The target is the transcription antitermination protein NusB, from unclassified Gammaproteobacteria.

Target sequence: MLVQKGSRKTQSRSAARELLVKAIYQWLIANCTFDFLLDQFKADPEYKVVDQEYFDDLLDSIIKDQDNLNSLISENASRDIRNIDLVGKAILFIGLEELKIKNDIPTKVIINEAIELAKKYGVEDSYKFINAVLDKADLRK

Starting minibinder: SEEKEREARERARRQMAIQMEAFFNNLKYFRKKGEFVKEEVKELLDRFLEDYEKVYKAFKEGKGADEAVEELERLIKEFFKRFEEAVK

Co-folded model of the target and the binder:
């Protein structure tokens, strides 16, 4: 059961994060271009209900920041980045980049959203691992 | 414990849907952008995409989910085996 704060903006941002898991997973497998991903996902029916600017901006930022995001995970994870499941890695990329560039969103909200994604899509109890990495990275202090 | 098992199955299904969709879309991207030397490879990829889409669509609709997963696994294994042979 999901407990949501009741604003449309909050719900559409949460939907954008869910769609981003799919987009980033797809990108991690094939390294397709941002333009191709965006064109494809704009045609996805789910795109109509997401915060579209949030989706577009965060996707572009994540793809451009790949090397830094991989470094952050490697520095703060208890296991080799190559052994992290790709859905979990997508969730980590979203959370880490949000912590870096979405200063208007409280840290607690960003981490809680990542935990919810991990509970919904992640492998066995991966939300604990994701929480630990995001917390240890401490990008805002 | 029955609740934890049900939640685990639901997570697995959702993750499988992400994987199936990503794989399908990436192969479409590859087919569109790829420059294929052999017509055999183009035909193999086109046939695989058609078969994959049918099974994936049934999976999304909830019809025979276990059978759909097994069939997709079989299709993927056969595709990669034949693809490796064809690109030599």
């Amino acid at each position: 059961m999901l407990v949501q704060k009741g604003s449309r903006k909050t719900q559409s941002r949460s939907a954008a994060r869910e769609l981003l898991v799919k987009a980033i997973y797809q990108w991690l497998i094939a390294n397709c271009t941002f333009d191709f991903l965006l064109d494809q996902f704009k045609a996805d029916p789910e795109y109509k209900v997401v915060d579209q600017e949030y989706f577009d901006d965060l996707l572009d930022s994540i793809i451009k920041d790949q090397d830094n995001l991989n470094s952050l995970i490697s520095e703060n994870a208890s296991r080799d980045i190559r052994n992290i499941d790709l859905v979990g890695k997508a969730i980590l990329f979203i959370g880490l980049e949000e912590l870096k560039i979405k200063n208007d969103i409280p840290t607690k909200v960003i981490i809680n959203e990542a935990i919810e994604l991990a509970k919904k899509y992640g492998v066995e109890d991966s939300y604990k691992f994701i929480n630990a990495v995001l917390d240890k990275a401490d990008l805002r202090k | 414990s029955e609740e934890k098992e049900r939640e685990a199955r639901e997570r697995a299904r959702r993750q499988m849907a992400i994987q199936m969709e990503a794989f399908f879309n990436n192969l479409k991207y590859f087919r569109k952008k790829g420059e294929f030397v052999k017509e055999e490879v183009k035909e193999l990829l086109d046939r695989f995409l058609e078969d994959y889409e049918k099974v994936y669509k049934a999976f999304k609709e909830g019809k025979g989910a276990d059978e759909a997963v097994e069939e997709l696994e079989r299709l993927i294994k056969e595709f990669f085996k034949r693809f490796e042979e064809a690109v030599k």

All structures and effects described here are computer predictions, unconfirmed by experiment.

What happens when the starting binder takes R11K, R14F and E21A in its first helix?

Result: The combination is predicted to be damaging, so the starting design remains the parent, on which the next variant is built. Neither sequence settles convincingly on the target, leaving no contacts to explain the difference.

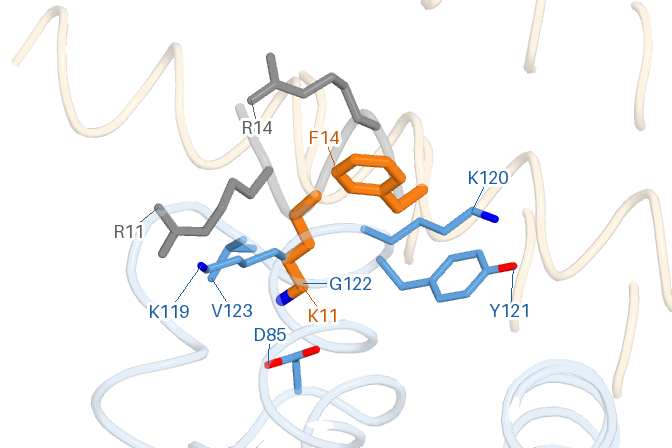
R11K and R14F near target Lys119 to Val123, with the old binder laid onto the new pose (old side chains gray, new ones orange, target residues blue). Only one of the repeated predictions is pictured each time, with dashes for its possible hydrogen bonds; some don't hold up in repeat predictions, and the text doesn't count them.

How does N26A, in the same helix, fare?

Result: Predicted affinity rises sharply, and this variant becomes the parent. The binder now takes a definite position, with its Ala26 just brushing target Gln26, Ile29 and Ala30. A small, nonpolar, helix-favoring residue probably lets the helices approach where asparagine's amide fits poorly.

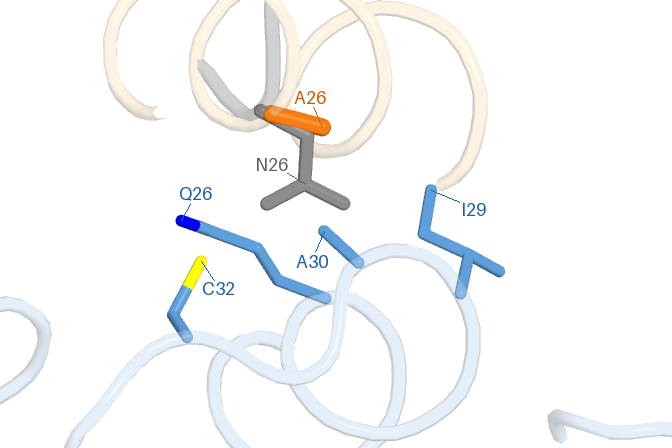
N26A beside target Gln26, Ile29, Ala30 and Cys32.

What does the neighboring mutation N25D do?

Result: It is predicted to be severely damaging and is dropped. Binder Asn25 rests against target Gln40, whereas the aspartate variant has no reliable placement. The side chains are similar in size, so the added charge or lost hydrogen-bond donor is the likely cause.

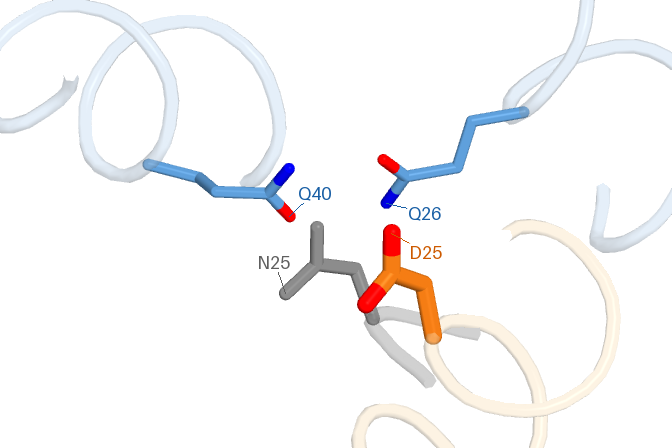
N25D near target Gln26 and Gln40, with the variant laid onto the parent's pose.

What is the effect of Q19M?

Result: The mutation is predicted to be tolerated, and the parent stays. Glutamine and methionine both lie against target Tyr25, suggesting that either flexible chain can cover the ring.

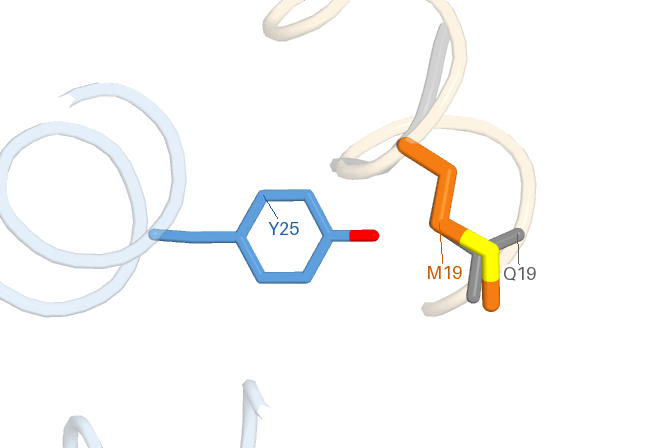
Q19M beside target Tyr25.

How do R14M and A22G fare together?

Result: Predicted affinity holds steady, and neither is kept. Binder Arg14 leans on target Lys120 and Tyr121 and hydrogen-bonds to the Lys120 backbone; methionine retains only the Tyr121 contact. Where binder Ala22 sits against target Tyr25 and Gln26, glycine grazes these and Ile29, while binder Asn25 gains contact with target Gln26. The arginine's hydrogen bond appears dispensable here.

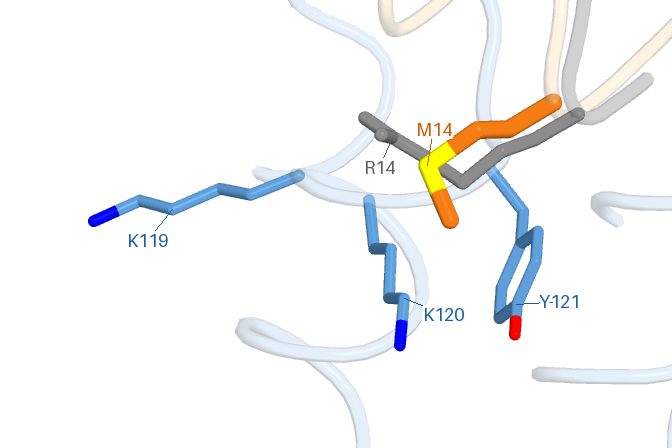
R14M near target Lys119, Lys120 and Tyr121.

What follows from combining R11N, Q15S and F30M?

Result: Predicted affinity falls steeply, so the parent stands. Binder Arg11 lies along target Lys119 and Lys120 and hydrogen-bonds to the Gly122 backbone, but asparagine only skims Lys120. Binder Ser15 still meets target Tyr121, without glutamine's hydrogen bonds to the Tyr121 and Gly122 backbone. Binder Met30 adds target Ile29 to phenylalanine's contact with Ala30. Elsewhere, binder Gln19 gains target Val87 and binder Ile18 loses target Tyr25. Shorter chains at 11 and 15 plausibly cannot reach the backbone where this target helix ends, though no mutation is isolated.

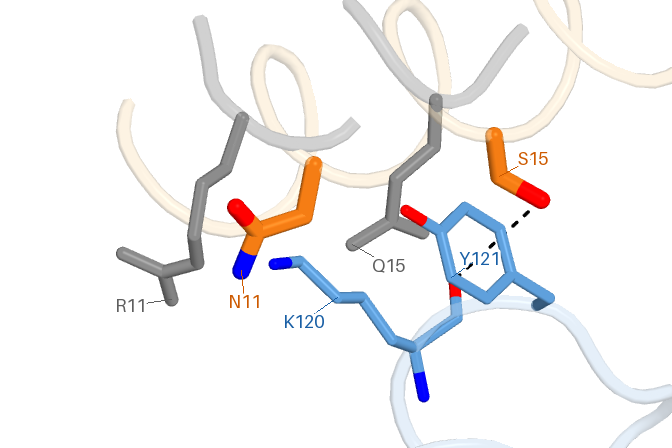
R11N and Q15S near target Lys120 and Tyr121, with the old binder laid onto the new pose.

What about R11I, R14G and Y29R?

Result: This set is predicted to be highly damaging and is discarded. The binder's placement becomes uncertain. Both arginines that hydrogen-bond to the target backbone are gone, as is binder Tyr29, whose ring rests on target Cys32 and Phe36. Any of these losses could be responsible.

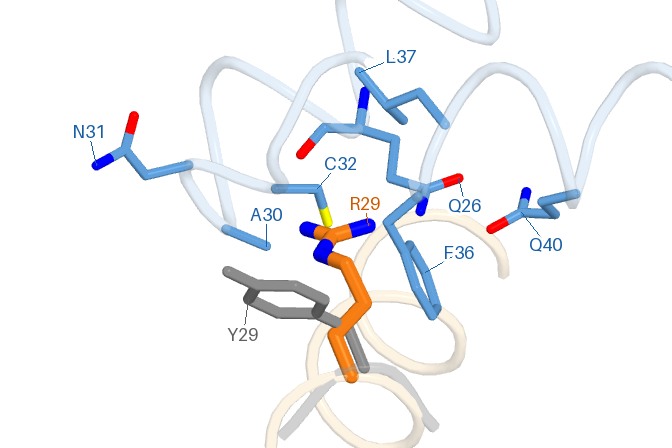
Y29R near target Cys32, Phe36 and Gln40, with the variant laid onto the parent's pose.

How does the parent respond to A26N, Y29F and V87I?

Result: There is a large fall in predicted affinity, and the parent is retained. No dependable binding arrangement remains. Restoring binder Asn26 is the main suspect, since the starting design has the same problem. Phenylalanine preserves the ring that meets target Cys32 and Phe36, and binder Val87, in the third helix, has no consistent target contact, but neither mutation is tested alone.

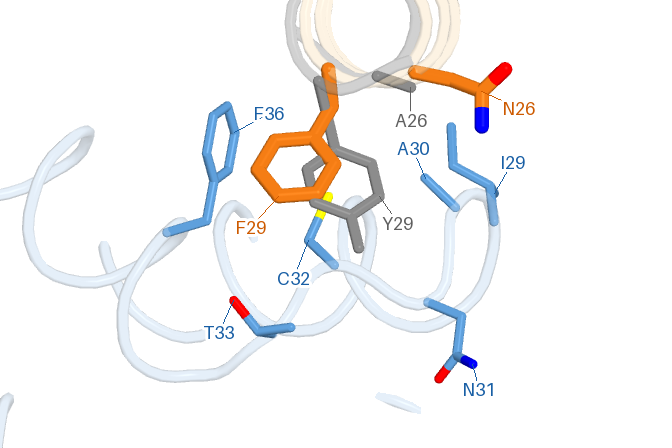
Y29F and A26N near target Ile29, Ala30, Cys32 and Phe36, with the variant laid onto the parent's pose.

What do E21I, A22M and F23E do together?

Result: Predicted affinity falls a long way, and all are rejected. The variant finds no clear seat on the target. Isoleucine cannot form binder Glu21's salt bridge with target Lys22, methionine may crowd target Tyr25 and Gln26, and glutamate puts a charge where binder Phe23 grazes target Ile29. Their shares of the loss are unknown.

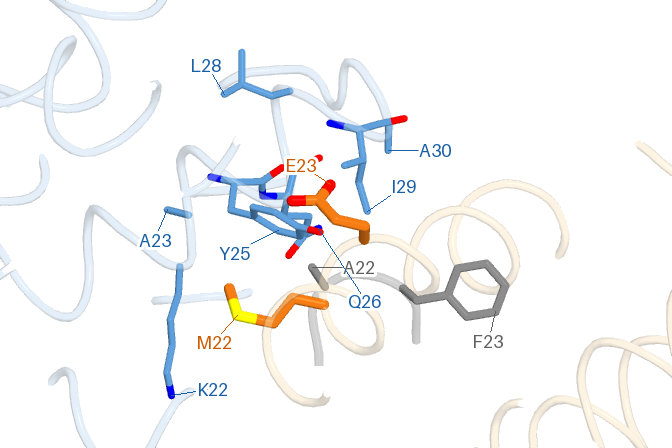
A22M and F23E near target Tyr25, Gln26 and Ile29, with the variant laid onto the parent's pose.

What happens when R14M is paired with I18N?

Result: The pair is predicted to be very damaging and is not kept. The complex becomes ill-defined. Since R14M is tolerated alongside A22G, suspicion falls on I18N. Binder Ile18 nestles against target Tyr25 and Tyr121, an aromatic setting that probably suits a hydrocarbon better than an amide.

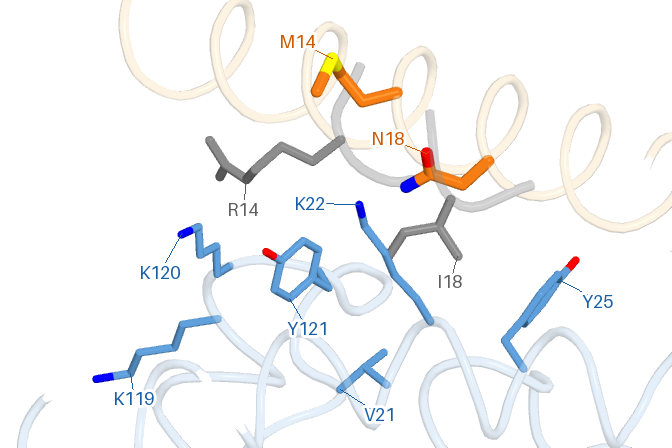
I18N and R14M near target Tyr25, Lys120 and Tyr121, with the variant laid onto the parent's pose.

How do E21K, F23Y and Y29N fare?

Result: Again predicted affinity falls heavily, leaving the parent in place. The binder's position is unresolved. Lysine at 21 would face target Lys22 with a like charge, tyrosine at 23 adds a hydroxyl near target Ile29, and asparagine at 29 removes the ring against target Cys32 and Phe36. Each could contribute.

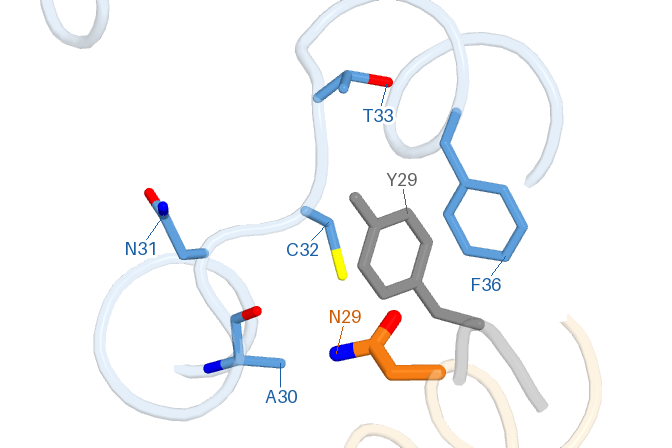
Y29N near target Cys32 and Phe36, with the variant laid onto the parent's pose.

What does E21D do on its own?

Result: It is predicted to be tolerated, but is not adopted. Binder Glu21 pairs with target Lys22 while lying near the like-charged Asp44. The shorter aspartate engages neither, and binder Ala22 picks up target Ile29. Lost attraction and relieved repulsion may cancel; the salt bridge appears inessential.

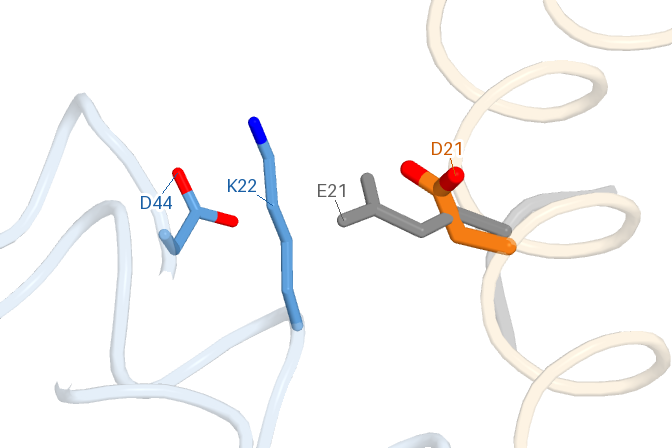
E21D near target Lys22 and Asp44.

What is the effect of Q15M with A22G?

Result: The pair is predicted to be advantageous and makes the new parent. Binder Met15 exchanges glutamine's backbone hydrogen bonds for packing against target Val87, Tyr121, Gly122 and Val123. Binder Gly22 again lightly touches target Tyr25, Gln26 and Ile29. Binder Arg11 adds packing on target Tyr121 and Gly122, and binder Asn25 on target Gln26. Methionine filling a largely nonpolar patch is a plausible explanation, although it is not tested without the glycine.

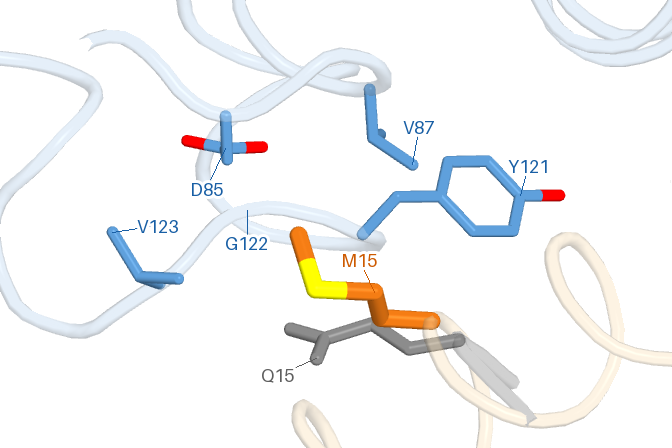
Q15M among target Asp85, Val87, Tyr121, Gly122 and Val123.

How does F80L, in the binder's third helix, fare?

Result: Predicted affinity is essentially unchanged, and Phe80 stays. Neither side chain consistently reaches the target here, and both are hydrophobic. A new contact between binder Met15 and target Asp85 brings no evident benefit.

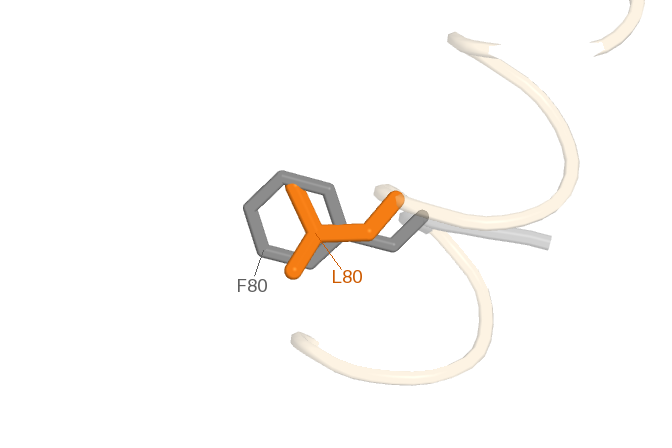
F80L, with no target residue close enough to draw.

What about E40N, in the second helix?

Result: This mutation is predicted to be tolerated and is left behind. Neither glutamate nor asparagine makes lasting contact with the target, which probably explains why removing the charge matters little.

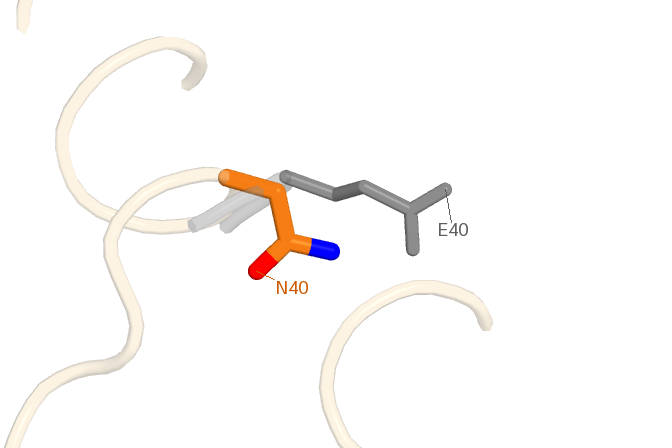
E40N, with no target residue near enough to show.

What comes of Q19M, E53N and K77E, one in each helix?

Result: Predicted affinity rises greatly, and all three are kept. Binder Met19 lies on target Tyr25 as glutamine does, while positions 53 and 77 have no persistent target contact before or after. Binder Asp66 now touches target Val123 and hydrogen-bonds to the Glu124 backbone, despite that residue's like charge. The extra packing gained by binder Arg11 and Asn25 disappears. Q19M alone is neutral in an earlier parent, so a shift in the binder's seating may be involved, but the mutated residues' contacts do not explain the gain.

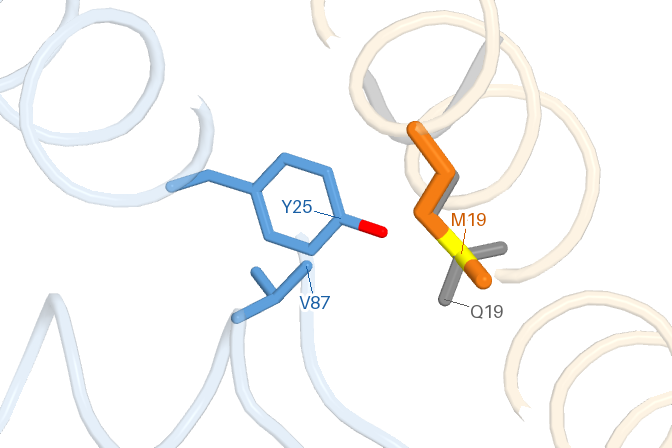
Q19M near target Tyr25 and Val87.

This last variant is the best overall, with predicted affinity far above the start. It carries Q15M, Q19M, A22G, N26A, E53N and K77E.

Final sequence: SEEKEREARERARRMMAIMMEGFFNALKYFRKKGEFVKEEVKELLDRFLEDYNKVYKAFKEGKGADEAVEELERLIEEFFKRFEEAVK

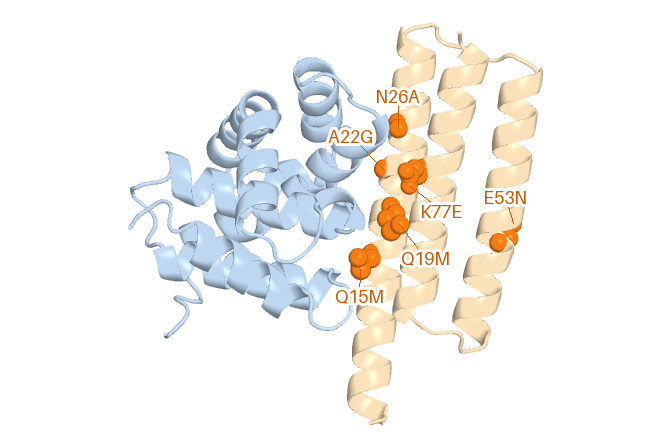
The final complex, with the target pale blue, the binder pale orange and side chains that differ from the start as orange spheres.

The predictions favor a binder whose first helix carries the interface. Long side chains at binder positions 11 and 14 reach target Lys119 to Gly122, although methionine can stand in for Arg14. Nonpolar binder Met15 and Ile18 cover the patch formed by target Tyr25, Val87, Tyr121 and Val123, while position 19 accepts methionine or glutamine. Small residues at binder 22 and especially 26 suit the close approach to target Gln26 and Ile29. Neutral binder Asn25 meets target Gln40, and aromatic Tyr29 meets target Cys32 and Phe36. In the final model the third helix adds support, with binder Asp66 and Glu73 hydrogen-bonding to the backbone of target Glu124 and Leu86, and binder Ile76 and Phe80 resting on target Ile29.

The predictions most clearly disfavor asparagine at binder position 26 and aspartate at 25. On the weaker evidence of combined mutations, they also argue against a polar residue at 18, short chains at 11 and 15, bulk at 22 and loss of the ring at 29.